# Nanobody substitutions against a bacterial DUF968 domain-containing protein

Target sequence: MTKAEREHLSRVVALGCIVCRQLGHGETPAELHHVRSGRGIAQRADNFSVIPLCHQHHRNGGHGVAIHAGRQTWEQIFGAELELLQTNLELGGSA

Starting nanobody, numbered sequentially along the chain: QVQLQESGGGLVQAGGSLRLSCAASGNTSSINTMGWYRQAPGKEREFVAAIFRSGYTHYADSVKGRFTISRDNAKNTVYLQMNSLKPEDTAVYYCASNGQRYWGQGTQVTVSS

This is the structural model for those sequences.
């Protein structure tokens, strides 16, 4: 992992869960979710294409809460991975 | 860029109702979440309600059952219907979008006892 990738991942995690932030909750500890949208089945995740999700919104929440419990339904509720990736980059960059 | 414009604030007696509006303009196709926050003098800004493009809503516990957020996607406008208002609801109400990236200027709501 390059220094640039490590610094990026640290900035992404520091923002807290992007879904919790949009729900109006305070800062919620986040895990890194590698975006899969726009990638082929064999493609590996890119360390610059990550969004921060809390444990519930990443893995442990049920269908319609955790992205790993059903990405399509999750995206219909909370927004597409690529849209949230762009939103998170804008928040982190203060652009 | 996204611009947000609130309207509908004012003075109302306790137990009364108000309807706030927030119109978005600019690059509105990028908006996923719209919501309302409020700030009383000397206090931190607090969450009130949010609505996703999908129609999914979330409310602060202090306003559940009294406030209703709704959205007209064709007009890029979000509404906050505030019923059974209490003096503690007095604050400047701010519209926000995309996880608090864009903010309106605020509209004053004053609830008299």
């Amino acid at each position: 992992m390059t220094k640039a990738e490590r610094e990026h991942l640290s900035r992404v995690v520091a923002l807290g869960c992007i879904v919790c932030r949009q729900l109006g909750h305070g800062e919620t500890p986040a895990e890194l979710h590698h975006v899969r949208s726009g990638r082929g089945i064999a493609q590996r995740a890119d360390n610059f294409s990550v969004i921060p999700l809390c444990h519930q919104h990443h893995r442990n929440g049920g269908h319609g809460v955790a992205i790993h419990a059903g990405r399509q339904t999750w995206e219909q509720i909370f927004g597409a991975e690529l849209e949230l990736l762009q939103t998170n980059l804008e928040l982190g960059g203060s652009a | 860029q996204v611009q947000l414009q609130e309207s509908g604030g004012g003075l109302v007696q306790a137990g009364g109702s108000l309807r706030l509006s927030c119109a978005a303009s600019g690059n509105t196709s990028s908006i996923n979440t719209m919501g309302w926050y409020r700030q009383a003098p000397g206090k931190e800004r607090e969450f009130v309600a949010a609505i996703f493009r999908s129609g999914y809503t979330h409310y602060a516990d202090s306003v559940k059952g009294r406030f209703t957020i709704s959205r007209d996607n064709a007009k890029n406008t979000v509404y906050l219907q505030m019923n059974s208002l209490k003096p503690e609801d007095t604050a400047v109400y701010y519209c926000a979008s995309n996880g608090q990236r864009y903010w309106g200027q605020g509209t004053q709501v004053t609830v008299s006892s």

All structures and outcomes described here are computed predictions, not laboratory measurements.

## G99Q/Y102Q

In the binder's CDR3, Gly99 grazes target Arg21, Gln22 and Leu91, and Tyr102 grazes Glu90. Carrying G99Q/Y102Q, the modelled complex appears less stable than the starting design, which remains the incumbent. The candidate has no reliable pose. Neither original residue makes much contact, so the cost may lie in loop shape, which often depends on glycine.

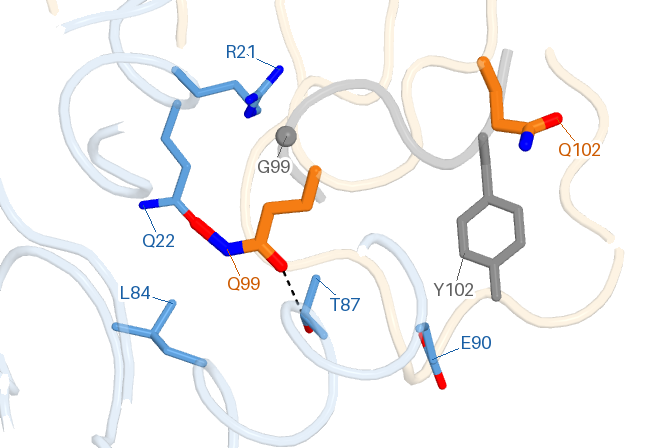
G99Q/Y102Q near target Arg21, Gln22 and Glu90, with old side chains gray, new ones orange and target residues blue. Each close-up shows one of several predicted models, with close polar atoms joined by dashes; the text counts only contacts that most of the models share.

## H58D/R101K

Binder His58 (CDR2) rests against target Leu23 and His25, while Arg101 (CDR3) lies along Glu90, Leu91 and Ala95. The variant shows essentially unchanged predicted binding, and the incumbent stays. Asp58 hydrogen-bonds to His25, and Lys101 packs only against Glu90. Elsewhere, binder Ala50 meets Leu23 and binder Asn32 loses its hydrogen bond to Gln22, so gains and losses may cancel.

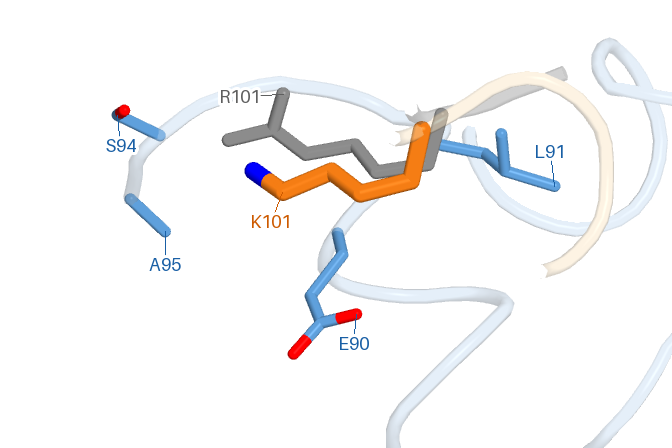
R101K beside target Glu90, Leu91, Ser94 and Ala95.

## N32Y/T33S

In CDR1, binder Asn32 hydrogen-bonds to target Gln22 and the Phe78 backbone, and Thr33 both bonds to and packs against Gln22. The change seems to hurt predicted binding and is dropped. Its placement is uncertain. A bulky tyrosine may be unable to reproduce the asparagine's bridge, though this pair cannot separate the substitutions.

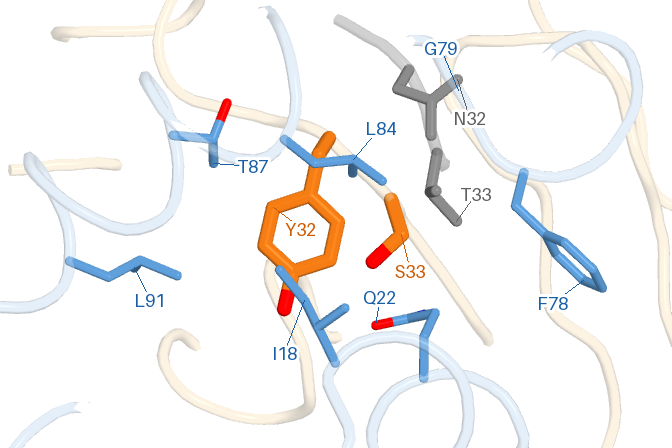
N32Y/T33S among target Gln22, Phe78, Leu84 and Thr87.

## S30N/T33S

Binder Ser30 in CDR1 has no steady partner, and Thr33 engages target Gln22. With S30N/T33S, binding is expected to increase greatly, and this candidate becomes the incumbent. Asn30 packs against Gln86 and Glu90 on a target helix and hydrogen-bonds to Glu90, while Ser33 keeps threonine's contacts. The amide's longer reach plausibly helps, but the smaller residue at 33 may also contribute.

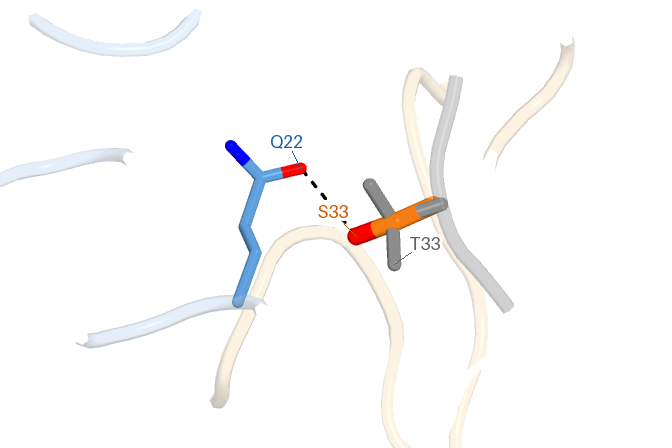
T33S against target Gln22.

## N32Y/G99Q

Binder Asn32 bridges target Gln22 and the Phe78 backbone, and Gly99 sits lightly by Arg21 and Gln22. Carrying N32Y/G99Q, the modelled complex appears far less stable than the incumbent, which is retained. No dependable pose emerges. Both substitutions add bulk near Gln22, so crowding is a possible cause.

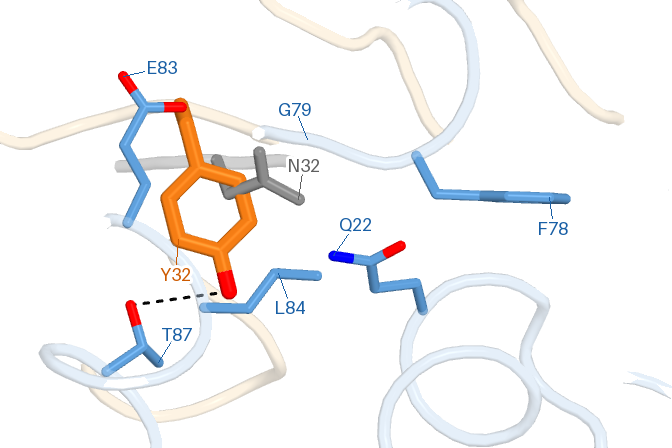
N32Y near target Gln22, Phe78 and Leu84.

## N30T/F52Y

Binder Asn30 contacts target Gln86 and Glu90, while Phe52 in CDR2 nestles against Gln22, Leu23 and Phe78. The variant shows much poorer predicted binding and is set aside. It cannot be placed with confidence. Threonine may fall short of Glu90, or tyrosine's hydroxyl may fit badly in a largely nonpolar patch.

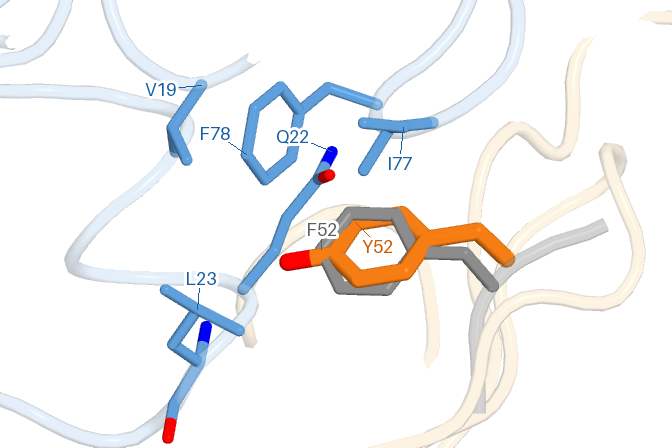
F52Y among target Gln22, Leu23, Ile77 and Phe78.

## F52N/R53V

Binder Phe52 covers that same patch, and neighbouring Arg53 forms a salt bridge with target Glu83. The change seems to hurt predicted binding badly, so the incumbent stands. The pose is unresolved, but asparagine offers little nonpolar surface and valine has no charge, so both interactions are probably lost.

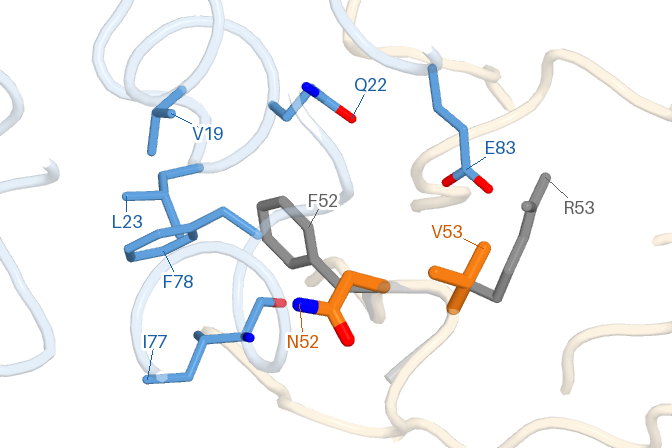
F52N/R53V laid onto the earlier design's pose, near target Leu23, Phe78 and Glu83.

## H58D/R101K with Asn30 and Ser33

Binder His58 still touches target Leu23 and His25, and Arg101 now bonds to the Glu90 backbone while packing against Glu90 and Leu91. In this background, binding is expected to decrease, and the pair is not kept. Asp58 bonds to His25 and Lys101 keeps the Glu90 contacts, but both leucine contacts disappear. Binder Asn30 also loses its bond to Glu90, and Asn98 its packing against Thr87. The previously neutral pair may cost more here because it disturbs contacts this incumbent relies on.

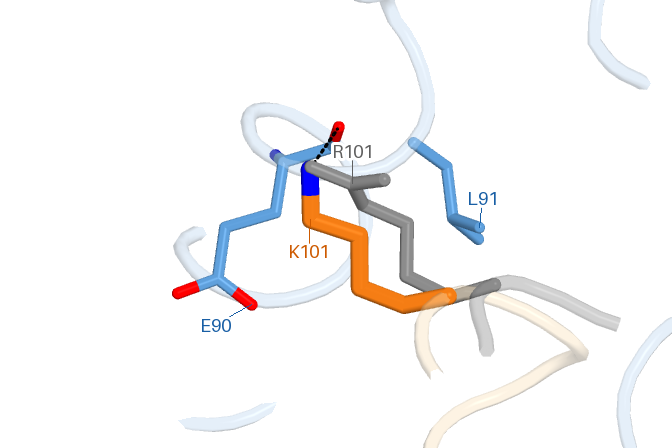
R101K beside target Glu90 and Leu91.

## A50V/R53K/Q100D

In the binder, Ala50 (CDR2) only brushes target Gln22, Arg53 pairs with Glu83, and Gln100 (CDR3) makes marginal contact with Arg21. Carrying all three substitutions, the modelled complex appears more stable and becomes the incumbent. Val50 packs against Gln22, Lys53 preserves the Glu83 salt bridge, and Asp100 forms one with Arg21. Added packing and charge pairing are both plausible contributors.

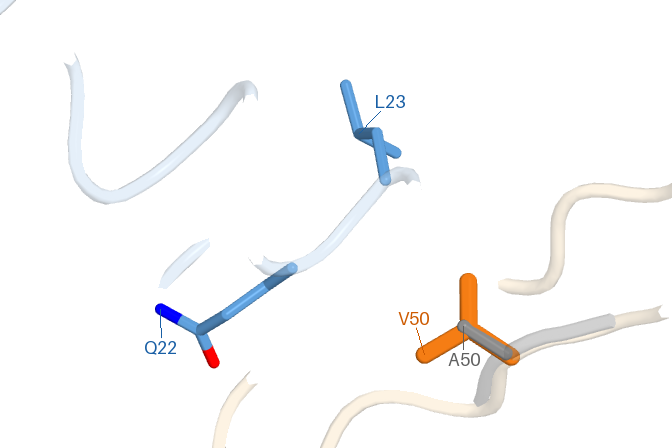
A50V beside target Gln22 and Leu23.

## N30S/D100Q

Binder Asn30 bonds to and packs against target Glu90, and Asp100 pairs with Arg21. This double reversion shows poorer predicted binding and is not adopted. Ser30 still bonds to Glu90, and binder Ser54 gains a bond to the Gln76 backbone, but Gln100 hardly reaches Arg21. The lost salt bridge is a likely cost, along with reduced packing at position 30.

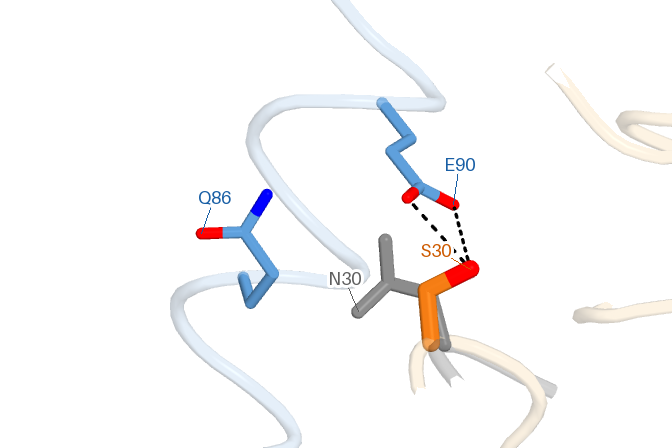
N30S near target Gln86 and Glu90.

## N30S/S33T/D100Q

This candidate changes binder Asn30 and Asp100, the partners of target Glu90 and Arg21, together with Ser33, which engages Gln22. The change seems to hurt predicted binding severely, leaving the incumbent in place. Thr33 keeps the Gln22 contacts, but Ser30 only skims Thr87 and Glu90, and Gln100 only skims Arg21 and His25. S33T is the sole difference from the previous candidate, so the steeper drop favors serine, perhaps because threonine's methyl shifts CDR1.

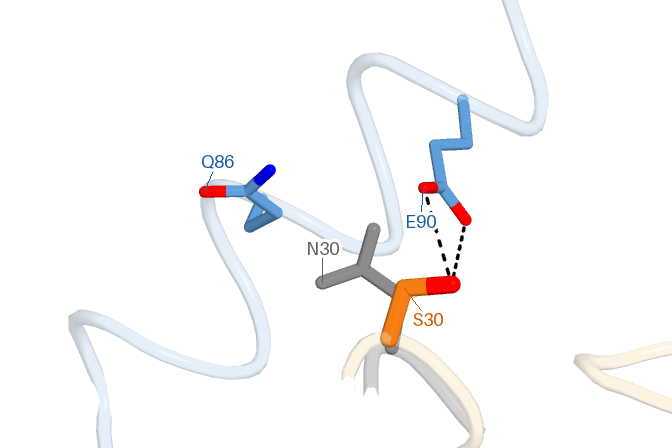
N30S alongside target Gln86 and Glu90.

## N30G/N32Y

Binder Asn30 bonds to target Glu90, and Asn32 to Gln22 and the Phe78 backbone. With N30G/N32Y, binding is expected to fall sharply, and the incumbent holds. Gly30 makes only faint contact with Thr87 and Glu90, while Tyr32 packs against Gln22 and Leu84 without the former hydrogen bonds. Ring packing apparently cannot repay the polar contacts lost at both positions.

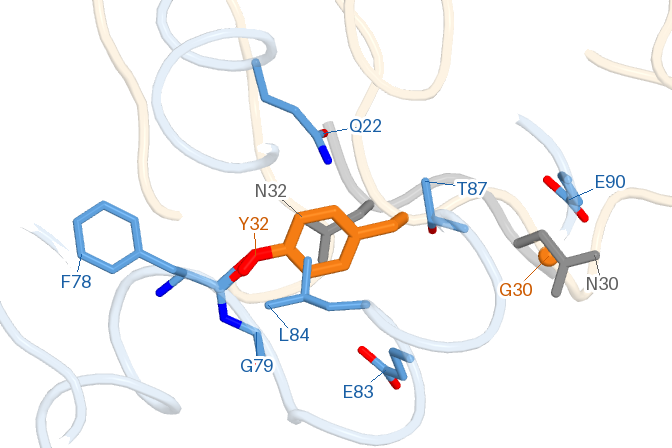
N30G/N32Y near target Gln22, Phe78, Leu84 and Glu90.

## F52R/D100N

Binder Phe52 lies against target Gln22, Leu23 and Phe78, and Asp100 pairs with Arg21. Carrying F52R/D100N, the modelled complex appears much less stable, and the candidate is discarded. Its binding mode is uncertain. Putting a charge into the nonpolar patch and neutralizing Arg21's partner could each be costly.

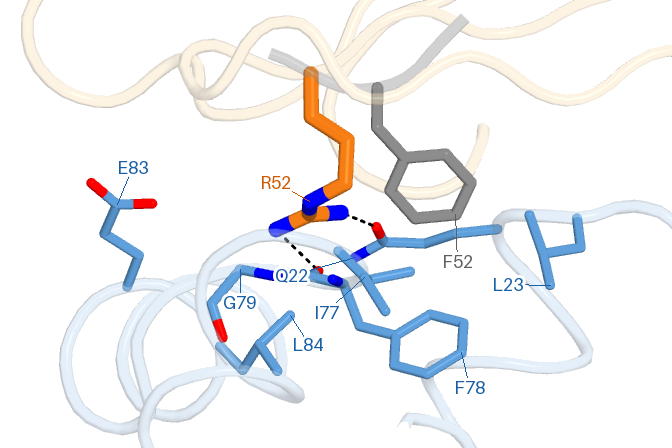
F52R among target Gln22, Leu23, Phe78 and Glu83.

## V50I/K53N/Y56R

In the binder's CDR2, Val50 packs against target Gln22, Lys53 pairs with Glu83, and Tyr56 leans on Ile77. The variant shows far poorer predicted binding and goes no further. No trustworthy pose is found. Isoleucine may crowd Gln22, asparagine cannot form the salt bridge, and arginine may suit Ile77 less well than a ring does.

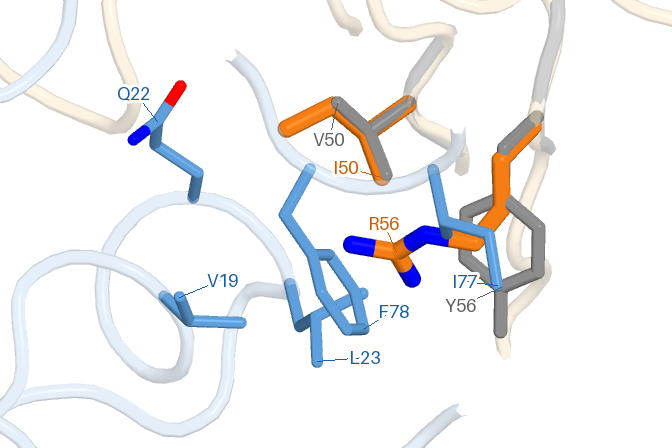
V50I and Y56R laid onto the earlier design's pose, near target Gln22, Leu23 and Ile77.

## N27R/S54T

Binder Asn27 (CDR1) scarcely contacts target Glu90, while Ser54 (CDR2) packs against Ile77 and bonds to its backbone. The change seems to help predicted binding, giving a new incumbent. Arg27 forms a salt bridge with Glu90, and Thr54 keeps the Ile77 contacts while also packing against Gln76. Either arginine's charged reach or threonine's extra methyl could account for the gain.

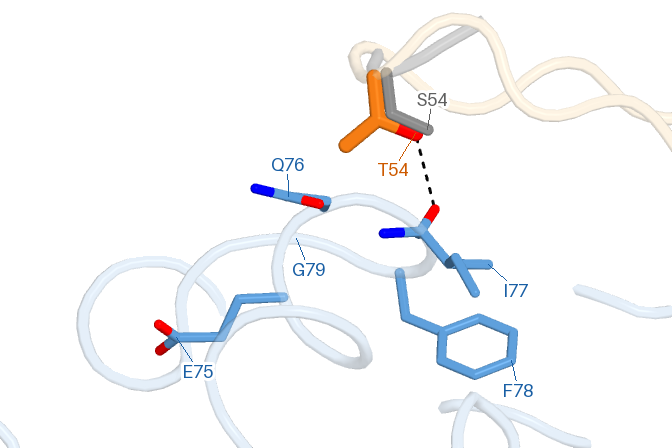
S54T beside target Gln76 and Ile77.

## N30R/S33H

Binder Asn30 now bonds to target Glu90 and, through a backbone hydrogen bond, to Thr87, while Ser33 engages Gln22. With N30R/S33H, binding is expected to decrease greatly, so the incumbent is kept. The pose is poorly defined. Histidine may be too large against Gln22, and Arg30 may compete with binder Arg27 for Glu90.

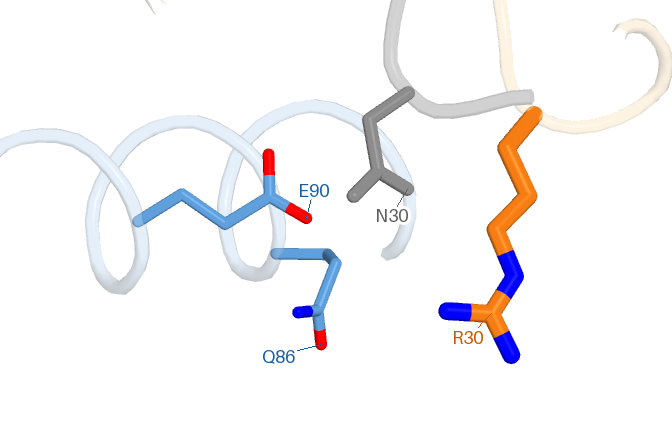
N30R near target Gln86 and Glu90.

## What the target wants

The best design carries N27R/S30N/T33S/A50V/R53K/S54T/Q100D. It is predicted to bind far better than the start, with a confidently modelled interface.

Final sequence: QVQLQESGGGLVQAGGSLRLSCAASGRTSNINSMGWYRQAPGKEREFVAVIFKTGYTHYADSVKGRFTISRDNAKNTVYLQMNSLKPEDTAVYYCASNGDRYWGQGTQVTVSS

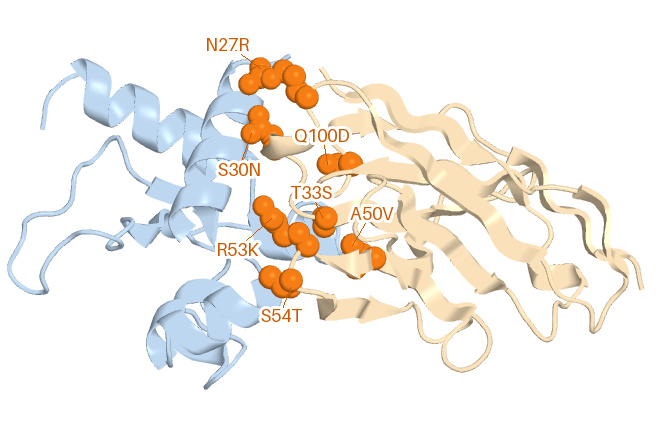
The whole final complex, with the target pale blue, the binder pale orange and side chains that differ from the start as orange spheres.

The predictions favor compact polar residues around target Gln22: binder Asn32, which also bonds to the Phe78 backbone, and Ser33. Binder Asn30 supplies hydrogen bonds to Thr87 and Glu90.

They also favor nonpolar cover for the target's helical patch of Leu23, Ile77 and Phe78. Binder Phe52 is central, supported by framework Phe47 and His58 at Leu23, and by Thr54 and Tyr56 at Ile77. Around this patch, the favored charges are complementary: binder Arg27 for Glu90, Lys53 or Arg53 for Glu83, and Asp100 for Arg21. Binder Arg101 adds contacts with Leu91 and Ser94.

The predictions argue against bulky residues at binder positions 32, 33 and 99, more polar replacements for Phe52, replacing Asn30, and removing the charge at 53 or 100. Substitutions were always tested in combination, so these preferences for individual positions remain inferences.